# Minibinder design against a STAS/SEC14 domain-containing protein

The target is a STAS/SEC14 domain-containing protein from Bacteria candidate phyla.

Target sequence: MAGISFFEHKGKKILYEDYSESTPAQLPGLLAEAKKIITSRPKGSVLALVNISKTKYDRAAVAAMKDFVKDNTPYIKASAIIGMEGITEVVFKGVVAFTGRKNLVVFNDEEKAKDYLAALE

Starting binder sequence: NPRLDRIAKILADLYVYLYNYAYAFNPAIIEKFKDDLRYAKDLIREIARLQRLGDPALDAEILRLLRQLQDAVIDTAIAVGDEIDRYRRASQ

This is the structural model for those sequences.
């Protein structure tokens, strides 16, 4: 189920951004919720686990995603992306390829993604 | 140019995706998507050409073309995804 929440993994506080199975209509609201949480944190502090499995996009959702990435980048320490598959992968990469953001790493295993985030200094 | 290289890889992935579904789409739809990919590839070529000139007066034009390229790539990917979904629903 889609949602935005913190959890703890190996002593580290990680923001879970679950966009899985989101419709294009749902995505802007979830992004706004995530932005509110992320920008309330110290700059450079947020460890994010991002699930995009079976997320669907339209032009409005893409526009919201572009703004979201721009606005939250100063707050993100690192992002681990899971669920990147099929045509969803192409859309996601098309959105982020133009942002210049470098602290995104893709995983096909949720536990490996969590371990990566928890191991960062 | 690292940004253009990343975009070119995205186009290559999209072309492979289209090729893998060629059996599912009618020929006119396949040709339309090929034309869409050619348009994006031409934008990459023109952006690279302008960047090599090193002229600051071209920065606004380069930015405009980059936005067009992003839109073209994303629109094509969404449309291909929609056609795949349509094929899957019709096959049930």
């Amino acid at each position: 189920m889609a949602g935005i929440s913190f959890f703890e993994h190996k002593g580290k506080k990680i923001l879970y951004e679950d966009y899985s199975e989101s419709t294009p209509a749902q995505l802007p609201g979830l992004l706004a919720e995530a932005k509110k949480i992320i920008t309330s944190r110290p700059k450079g502090s947020v460890l994010a686990l991002v699930n995009i499995s079976k997320t669907k996009y339209d032009r409005a959702a893409v526009a919201a995603m572009k703004d979201f990435v721009k606005d939250n980048t100063p707050y993100i320490k690192a992002s681990a992306i899971i669920g990147m598959e099929g045509i969803t992968e192409v859309v996601f990469k098309g959105v982020v390829a133009f942002t210049g953001r470098k602290n995104l790493v893709v995983f096909n295993d949720e536990e490996k993604a969590k371990d990566y985030l928890a191991a960062l200094e | 140019n690292p940004r253009l290289d990343r975009i070119a890889k995205i186009l290559a992935d999209l072309y492979v995706y289209l090729y893998n579904y060629a059996y599912a789409f009618n020929p006119a739809i396949i040709e339309k998507f090929k034309d869409d990919l050619r348009y994006a590839k031409d934008l990459i070529r023109e952006i690279a050409r302008l960047q090599r000139l090193g002229d600051p007066a071209l920065d606004a034009e380069i930015l405009r073309l980059l936005r067009q390229l992003q839109d073209a790539v994303i629109d094509t990917a969404i449309a291909v995804g929609d056609e795949i979904d349509r094929y899957r629903r019709a096959s049930q």

All structures and binding effects described here are computed, and none has been measured.

## 1. R67Y

R67Y, in binder helix 3, is predicted to improve binding. Arg67 has no steady contact with the target, whereas Tyr67 lies against the target's Phe98, as binder Arg3 now does too. An aromatic neighbor plausibly helps cover this hydrophobic loop residue. Although binder Gln70 and Asp75 lose some packing, the variant becomes the running best.

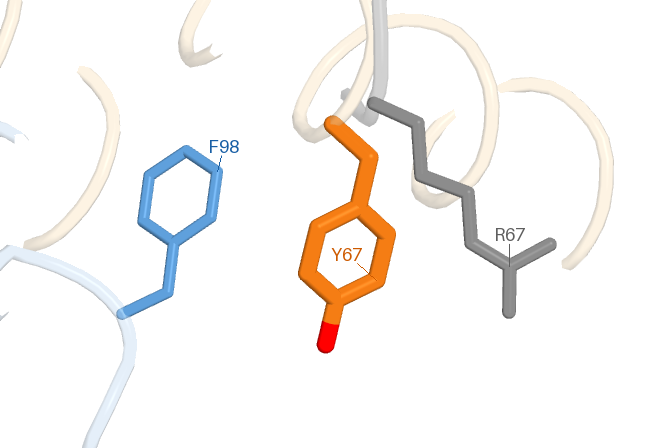
R67Y beside target Phe98, with the old side chain in gray, the new one in orange and the target in blue. Throughout, dashed lines are the polar contacts of just the one model drawn; a bond that most other predictions lack is treated as absent in the text.

## 2. L11F

The calculation favors L11F, in helix 1. Neither leucine nor phenylalanine touches the target steadily here, so direct contacts do not explain the gain. Binder Asp13 no longer sits near the like-charged target Glu89, which may relieve some repulsion. Phe11 is carried forward.

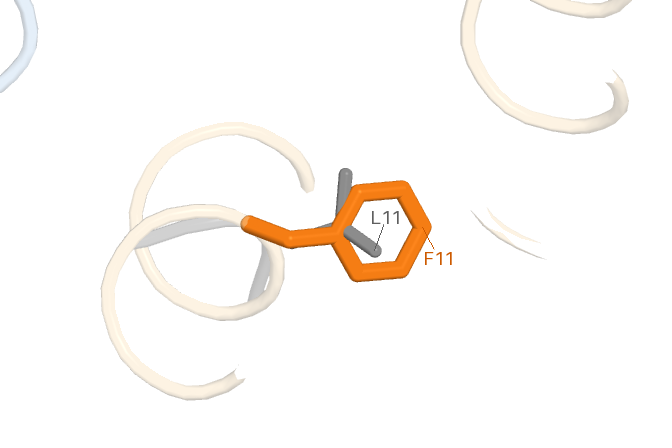
L11F, with no target residue close enough to be drawn.

## 3. Q70N

Q70N, in helix 3, is expected to reduce affinity. Both amides hydrogen-bond to the backbone of target Gly94, but only glutamine also rests against target Phe98. Asparagine, a methylene shorter, apparently lacks the reach to do both. Gln70 stays.

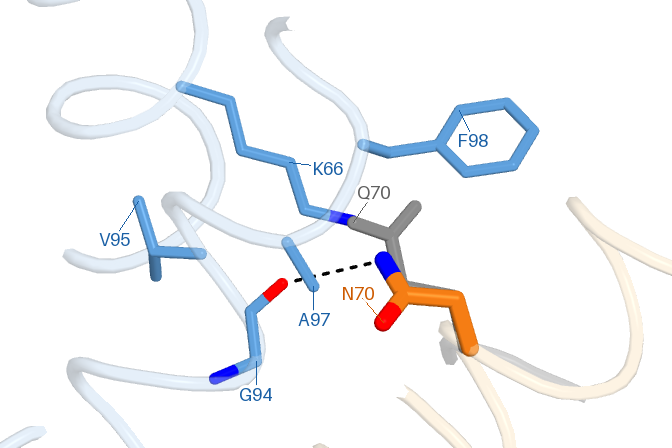
Q70N among target Lys66, Gly94, Val95, Ala97 and Phe98.

## 4. A77R

A77R is strongly disfavored by the calculation. Ala77, in helix 3, nestles against target Ile87 and Val90, and with arginine there the binder has no reliably predicted placement. A long, charged side chain probably cannot fit this close, nonpolar contact. The running best is unchanged.

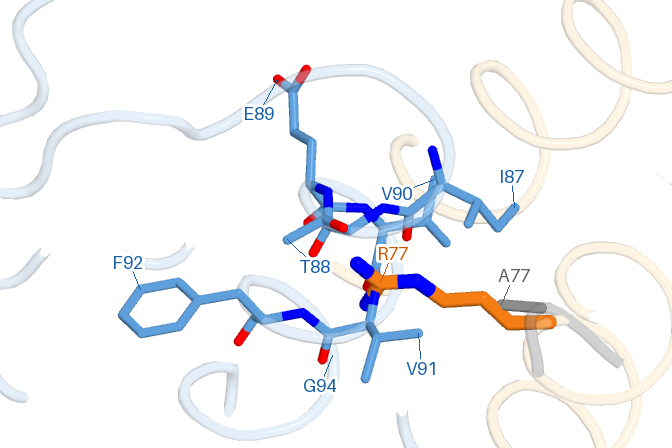
A77R laid onto the earlier design's pose, with target Ile87, Val90, Val91 and their neighbors.

## 5. A77K

The A77K variant is expected to be a much weaker binder. No dependable complex emerges to replace the fit of alanine against target Ile87 and Val90. Lysine is slimmer than arginine, but it would still push length and charge into a hydrophobic patch. Ala77 is retained.

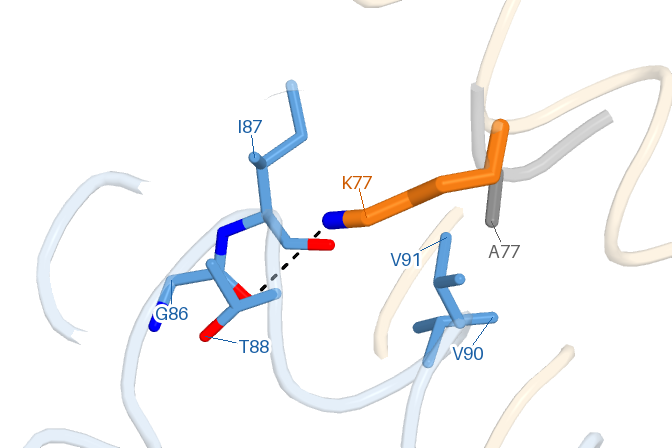
A77K with target Gly86, Ile87, Thr88, Val90 and Val91.

## 6. L14F/Y17H

L14F/Y17H, both in helix 1, leaves predicted binding about the same. Leu14 touches target Val90, whereas Phe14 meets Lys93 and Gly94. Tyr17 lies along target Gly86 and Ile87 and hydrogen-bonds to the Ile87 backbone; His17 instead bonds to Glu89 and touches Val90.

Elsewhere, binder Phe11 gains contact with target Gly94 and Ala97, while binder Arg6 loses its hydrogen bond to the Ala97 backbone. The gains and losses seem to cancel, and neither substitution is kept.

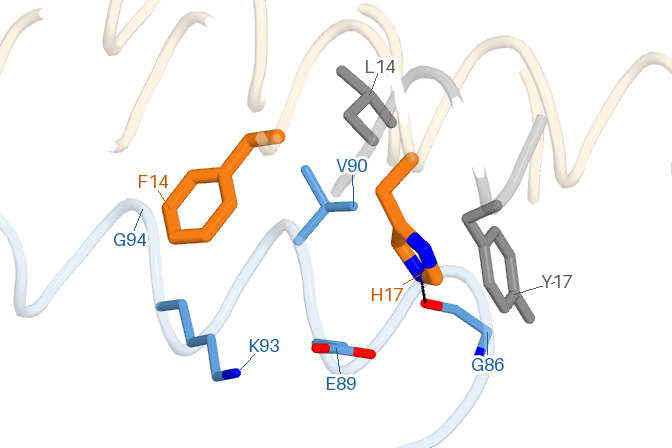
L14F/Y17H with the old binder laid onto the new pose, near target Gly86, Glu89, Val90, Lys93 and Gly94.

## 7. A77P

A77P is predicted to impair binding severely. The binder's position on the target becomes uncertain. Proline is compact and uncharged, but it lacks a backbone NH and likely distorts helix 3 just where alanine meets target Ile87 and Val90. The variant is dropped.

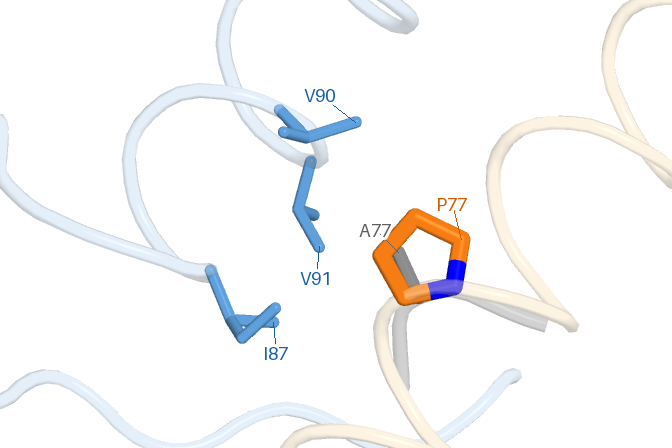
A77P next to target Ile87, Val90 and Val91.

## 8. A77E

A77E is computed to be highly unfavorable. The model finds no convincing way to dock the variant, and a carboxylate would be costly to bury against target Ile87 and Val90. Since both signs of charge fare badly, the site probably needs a small, nonpolar, helix-friendly residue. Alanine stays.

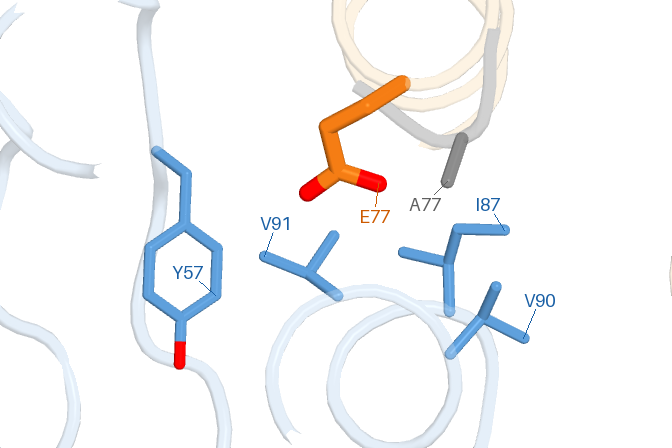
A77E laid onto the earlier design's pose, with target Tyr57, Ile87, Val90 and Val91.

## 9. I7L/Y67L

The calculation disfavors I7L/Y67L. In helix 1, Ile7 touches target Phe98, while Leu7 shifts to Ala97. In helix 3, Leu67 still reaches Phe98, though without tyrosine's broad ring. Poorer coverage of Phe98 may explain the decline, but this variant cannot separate the two substitutions. Neither is adopted.

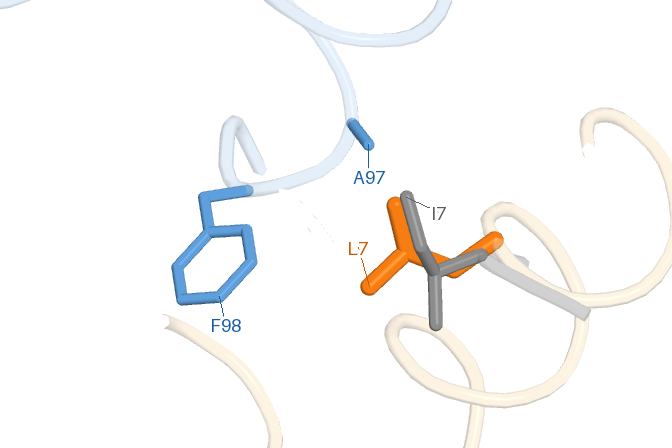
I7L beside target Ala97 and Phe98.

## 10. L66E

A large loss of affinity is expected from L66E, in helix 3. Binder Leu66 belongs to the nonpolar surround of target Phe98, and the glutamate variant yields no trustworthy bound structure. A negative charge is probably a poor neighbor for that ring and may also disturb the binder's own packing. Leu66 remains.

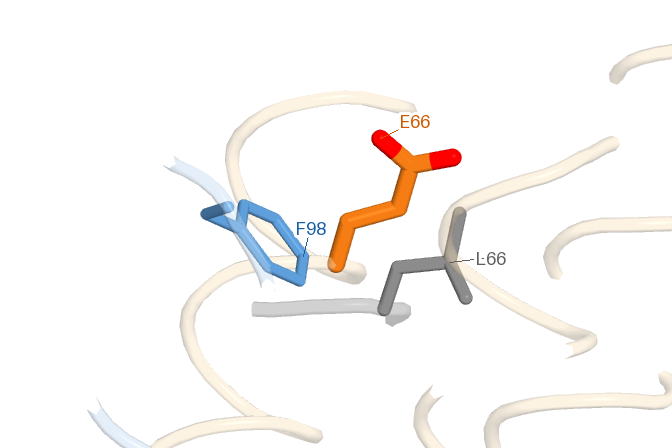
L66E near target Phe98.

## 11. R3F/Q70L

R3F/Q70L is predicted to impair binding greatly. In the running best, Arg3 in helix 1 and Gln70 in helix 3 both touch target Phe98, and Gln70 hydrogen-bonds to the target's Gly94 backbone. The variant cannot be placed with confidence. Leucine is unable to make that bond, a possible cause, but Phe3 may also contribute. Both are discarded.

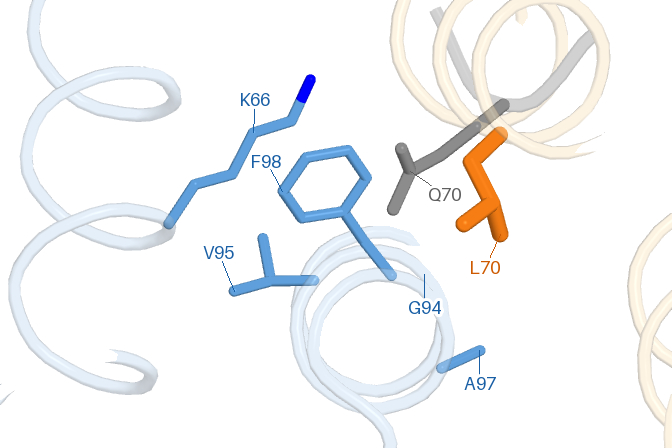
Q70L with target Lys66, Gly94, Val95, Ala97 and Phe98.

## 12. E61K/Y87R

E61K/Y87R is expected to enhance affinity greatly. Both positions lie in helix 3, and neither has a steady target contact before or after. Helix 1 settles differently: Arg3 trades packing against target Phe98 for a hydrogen bond to its backbone, Ile10 moves from target Lys93 to Ala97, and Phe11 reaches target Gly94. Tyr17 loses its packing with target Ile87.

The added positive charge may act through long-range electrostatics or the binder's fold, but the contacts do not establish a cause, and neither substitution can be credited alone. This variant is the new running best.

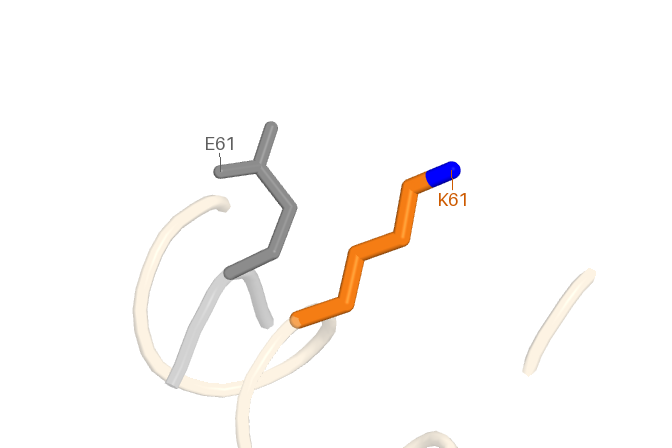
E61K, with no target residue near enough to be shown.

## 13. I7N/Q70W

I7N/Q70W is computed to be unfavorable. Asn7 gives up isoleucine's contact with target Phe98 and only grazes Ala97. Trp70 keeps glutamine's contacts with target Lys66 and Phe98 and a hydrogen bond to the Gly94 backbone, while adding packing with Val62 and Gly94.

However, binder Arg3 loses its hydrogen bond, and Phe11 leaves target Gly94 and Phe98. Either the polar Asn7 or the bulky Trp70 could be loosening helix 1. The running best stands.

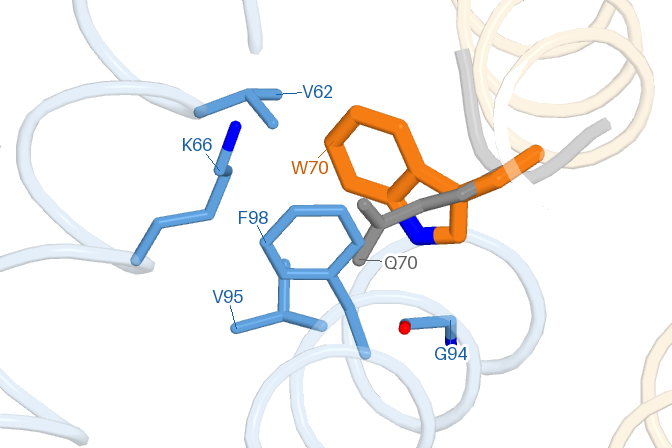
Q70W among target Val62, Lys66, Gly94, Val95 and Phe98.

## 14. R45K/Y67R

The calculation is essentially indifferent to R45K/Y67R. Position 45, in helix 2, has no steady target contact with either residue. The restored Arg67 now reaches target Phe98 as tyrosine does, and binder Arg6 comes near the like-charged target Lys102. A ring at position 67 therefore seems dispensable in this background, although Lys45 could mask a difference. The pair is not carried forward.

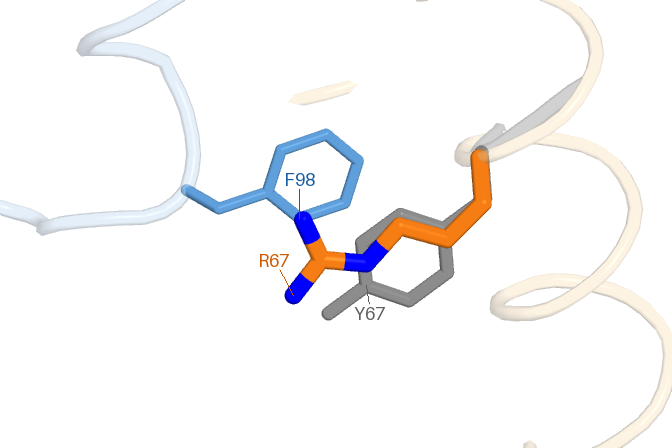
Y67R beside target Phe98.

## 15. I7T/I78F

The I7T/I78F variant is expected to be a weaker binder. Thr7 keeps contact with target Phe98 and also touches Ala97, hydrogen-bonding to its backbone. In helix 3, Phe78 extends isoleucine's contacts with target Tyr57 and Asp58 to Arg59, Val62 and Val91.

Meanwhile, binder Ile74 loses target Val91 and Val95. The larger ring may wedge a well-seated neighbor away, though an effect of Thr7 cannot be excluded. Both isoleucines stay.

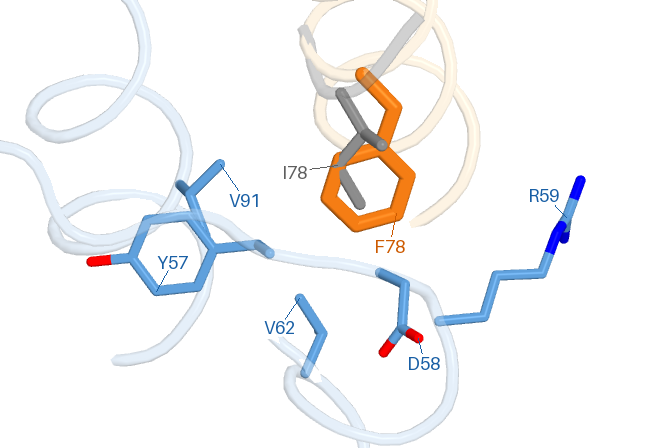
I78F with target Tyr57, Asp58, Arg59, Val62 and Val91.

## 16. L66T

L66T makes little difference to computed binding. Threonine preserves leucine's contact with target Phe98, although binder Gln70 slips away from target Lys66. Set against the glutamate variant, this suggests that the position tolerates a smaller, mildly polar residue far better than a negative charge. The running best keeps leucine.

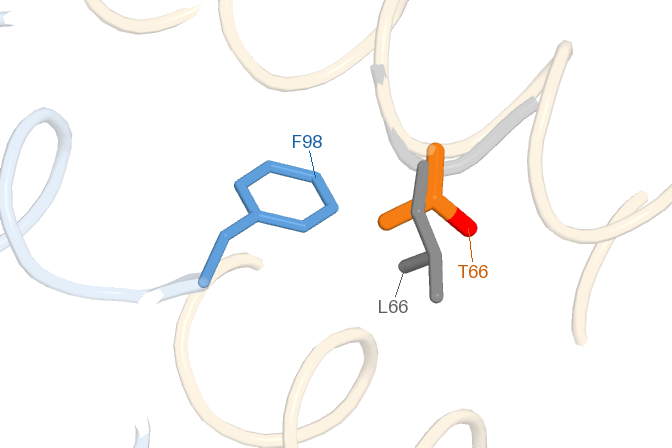
L66T near target Phe98.

## 17. R3N

Predicted affinity is about unchanged by R3N. Arg3, near the start of helix 1, hydrogen-bonds to the backbone of target Phe98, while Asn3 makes no steady contact. That peripheral bond appears to be worth little, perhaps because water readily replaces it. Asn3 is not adopted.

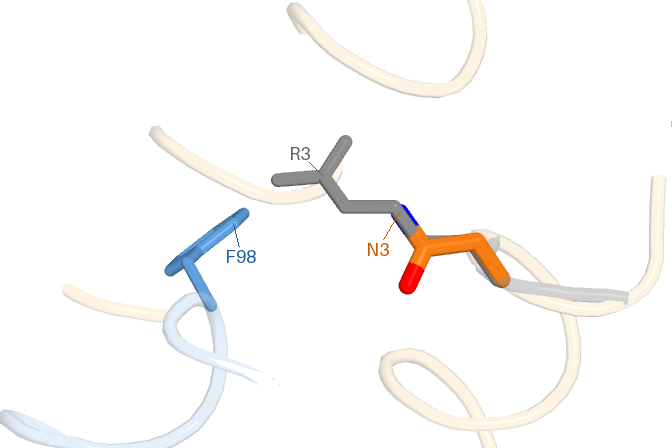
R3N with target Phe98.

## 18. I7L

I7L on its own is computed to be neutral. Leucine maintains isoleucine's contact with target Phe98 and adds Ala97, so either aliphatic shape seems to serve. This points toward Leu67 as the liability in I7L/Y67L, but only tentatively, because the background has since changed. Ile7 is retained.

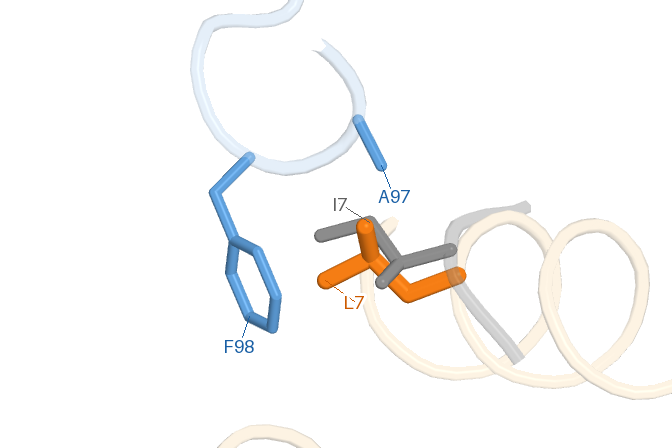
I7L next to target Ala97 and Phe98.

## 19. L63G/A77V

The calculation strongly disfavors L63G/A77V, both in helix 3. Gly63 loses leucine's contact with target Phe98. Val77 still meets target Ile87 and Val90, but binder Val80 no longer reaches Ile87. Glycine may destabilize the helix and expose Phe98, while the branched valine may hold the helix off the target. Their shares cannot be separated, and the variant is set aside.

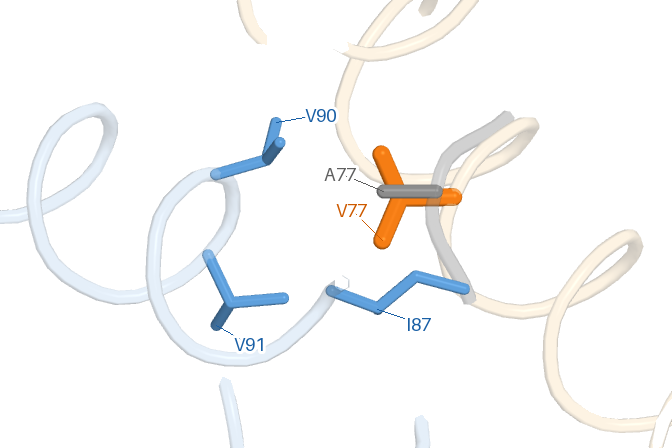
A77V against target Ile87, Val90 and Val91.

## The overall best design

The best design is the variant from trial 12, which carries L11F/E61K/R67Y/Y87R. It is expected to be a much stronger binder than the starting design, and its interface is predicted with confidence.

Final binder sequence: NPRLDRIAKIFADLYVYLYNYAYAFNPAIIEKFKDDLRYAKDLIREIARLQRLGDPALDAKILRLLYQLQDAVIDTAIAVGDEIDRRRRASQ

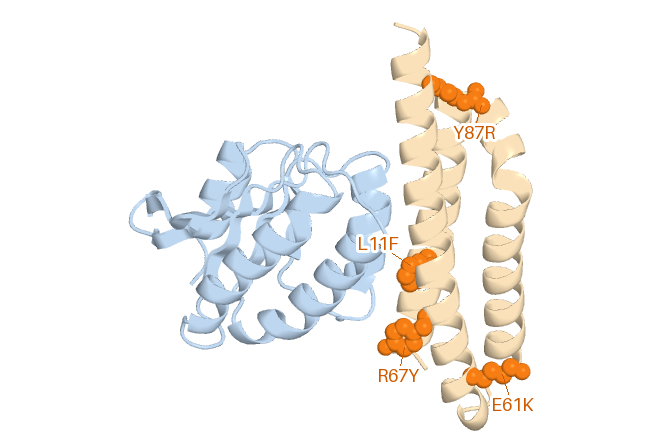
The whole final complex, with the target in pale blue, the binder in pale orange and side chains that differ from the start as orange spheres.

## What this target wants from a binder

The predictions favor an uncharged, largely hydrophobic surround for target Phe98, supplied by binder Ile7, Phe11, Leu63, Leu66 and Tyr67. There is some latitude: leucine serves at 7, threonine at 66 and, in the later background, apparently arginine at 67. Glutamine is the preferred residue at 70, probably because it both touches Phe98 and bonds to the target's Gly94 backbone.

Along helix 3, the models favor alanine at 77 against target Ile87 and Val90, flanked by the aliphatic Ile74, Ile78 and Val80. In helix 1, Tyr17, Leu18 and Tyr21 cover the target's stretch from Gly86 to Val90. Binder Asp71, Asp75 and Asp85 form salt bridges with target Lys66, Arg59 and Lys56, respectively, though no variant tests them. Away from the interface, the calculation favors Lys61 and Arg87 as a pair.

The predictions argue against long charged residues or proline at binder position 77, glutamate at 66 and asparagine at 70. Extra bulk at 70, 77 or 78, polar residues at 7 and glycine at 63 are also suspect, but appear only in disfavored pairs. A side chain that gains contacts brings no assured benefit in predicted binding when its neighbors lose theirs.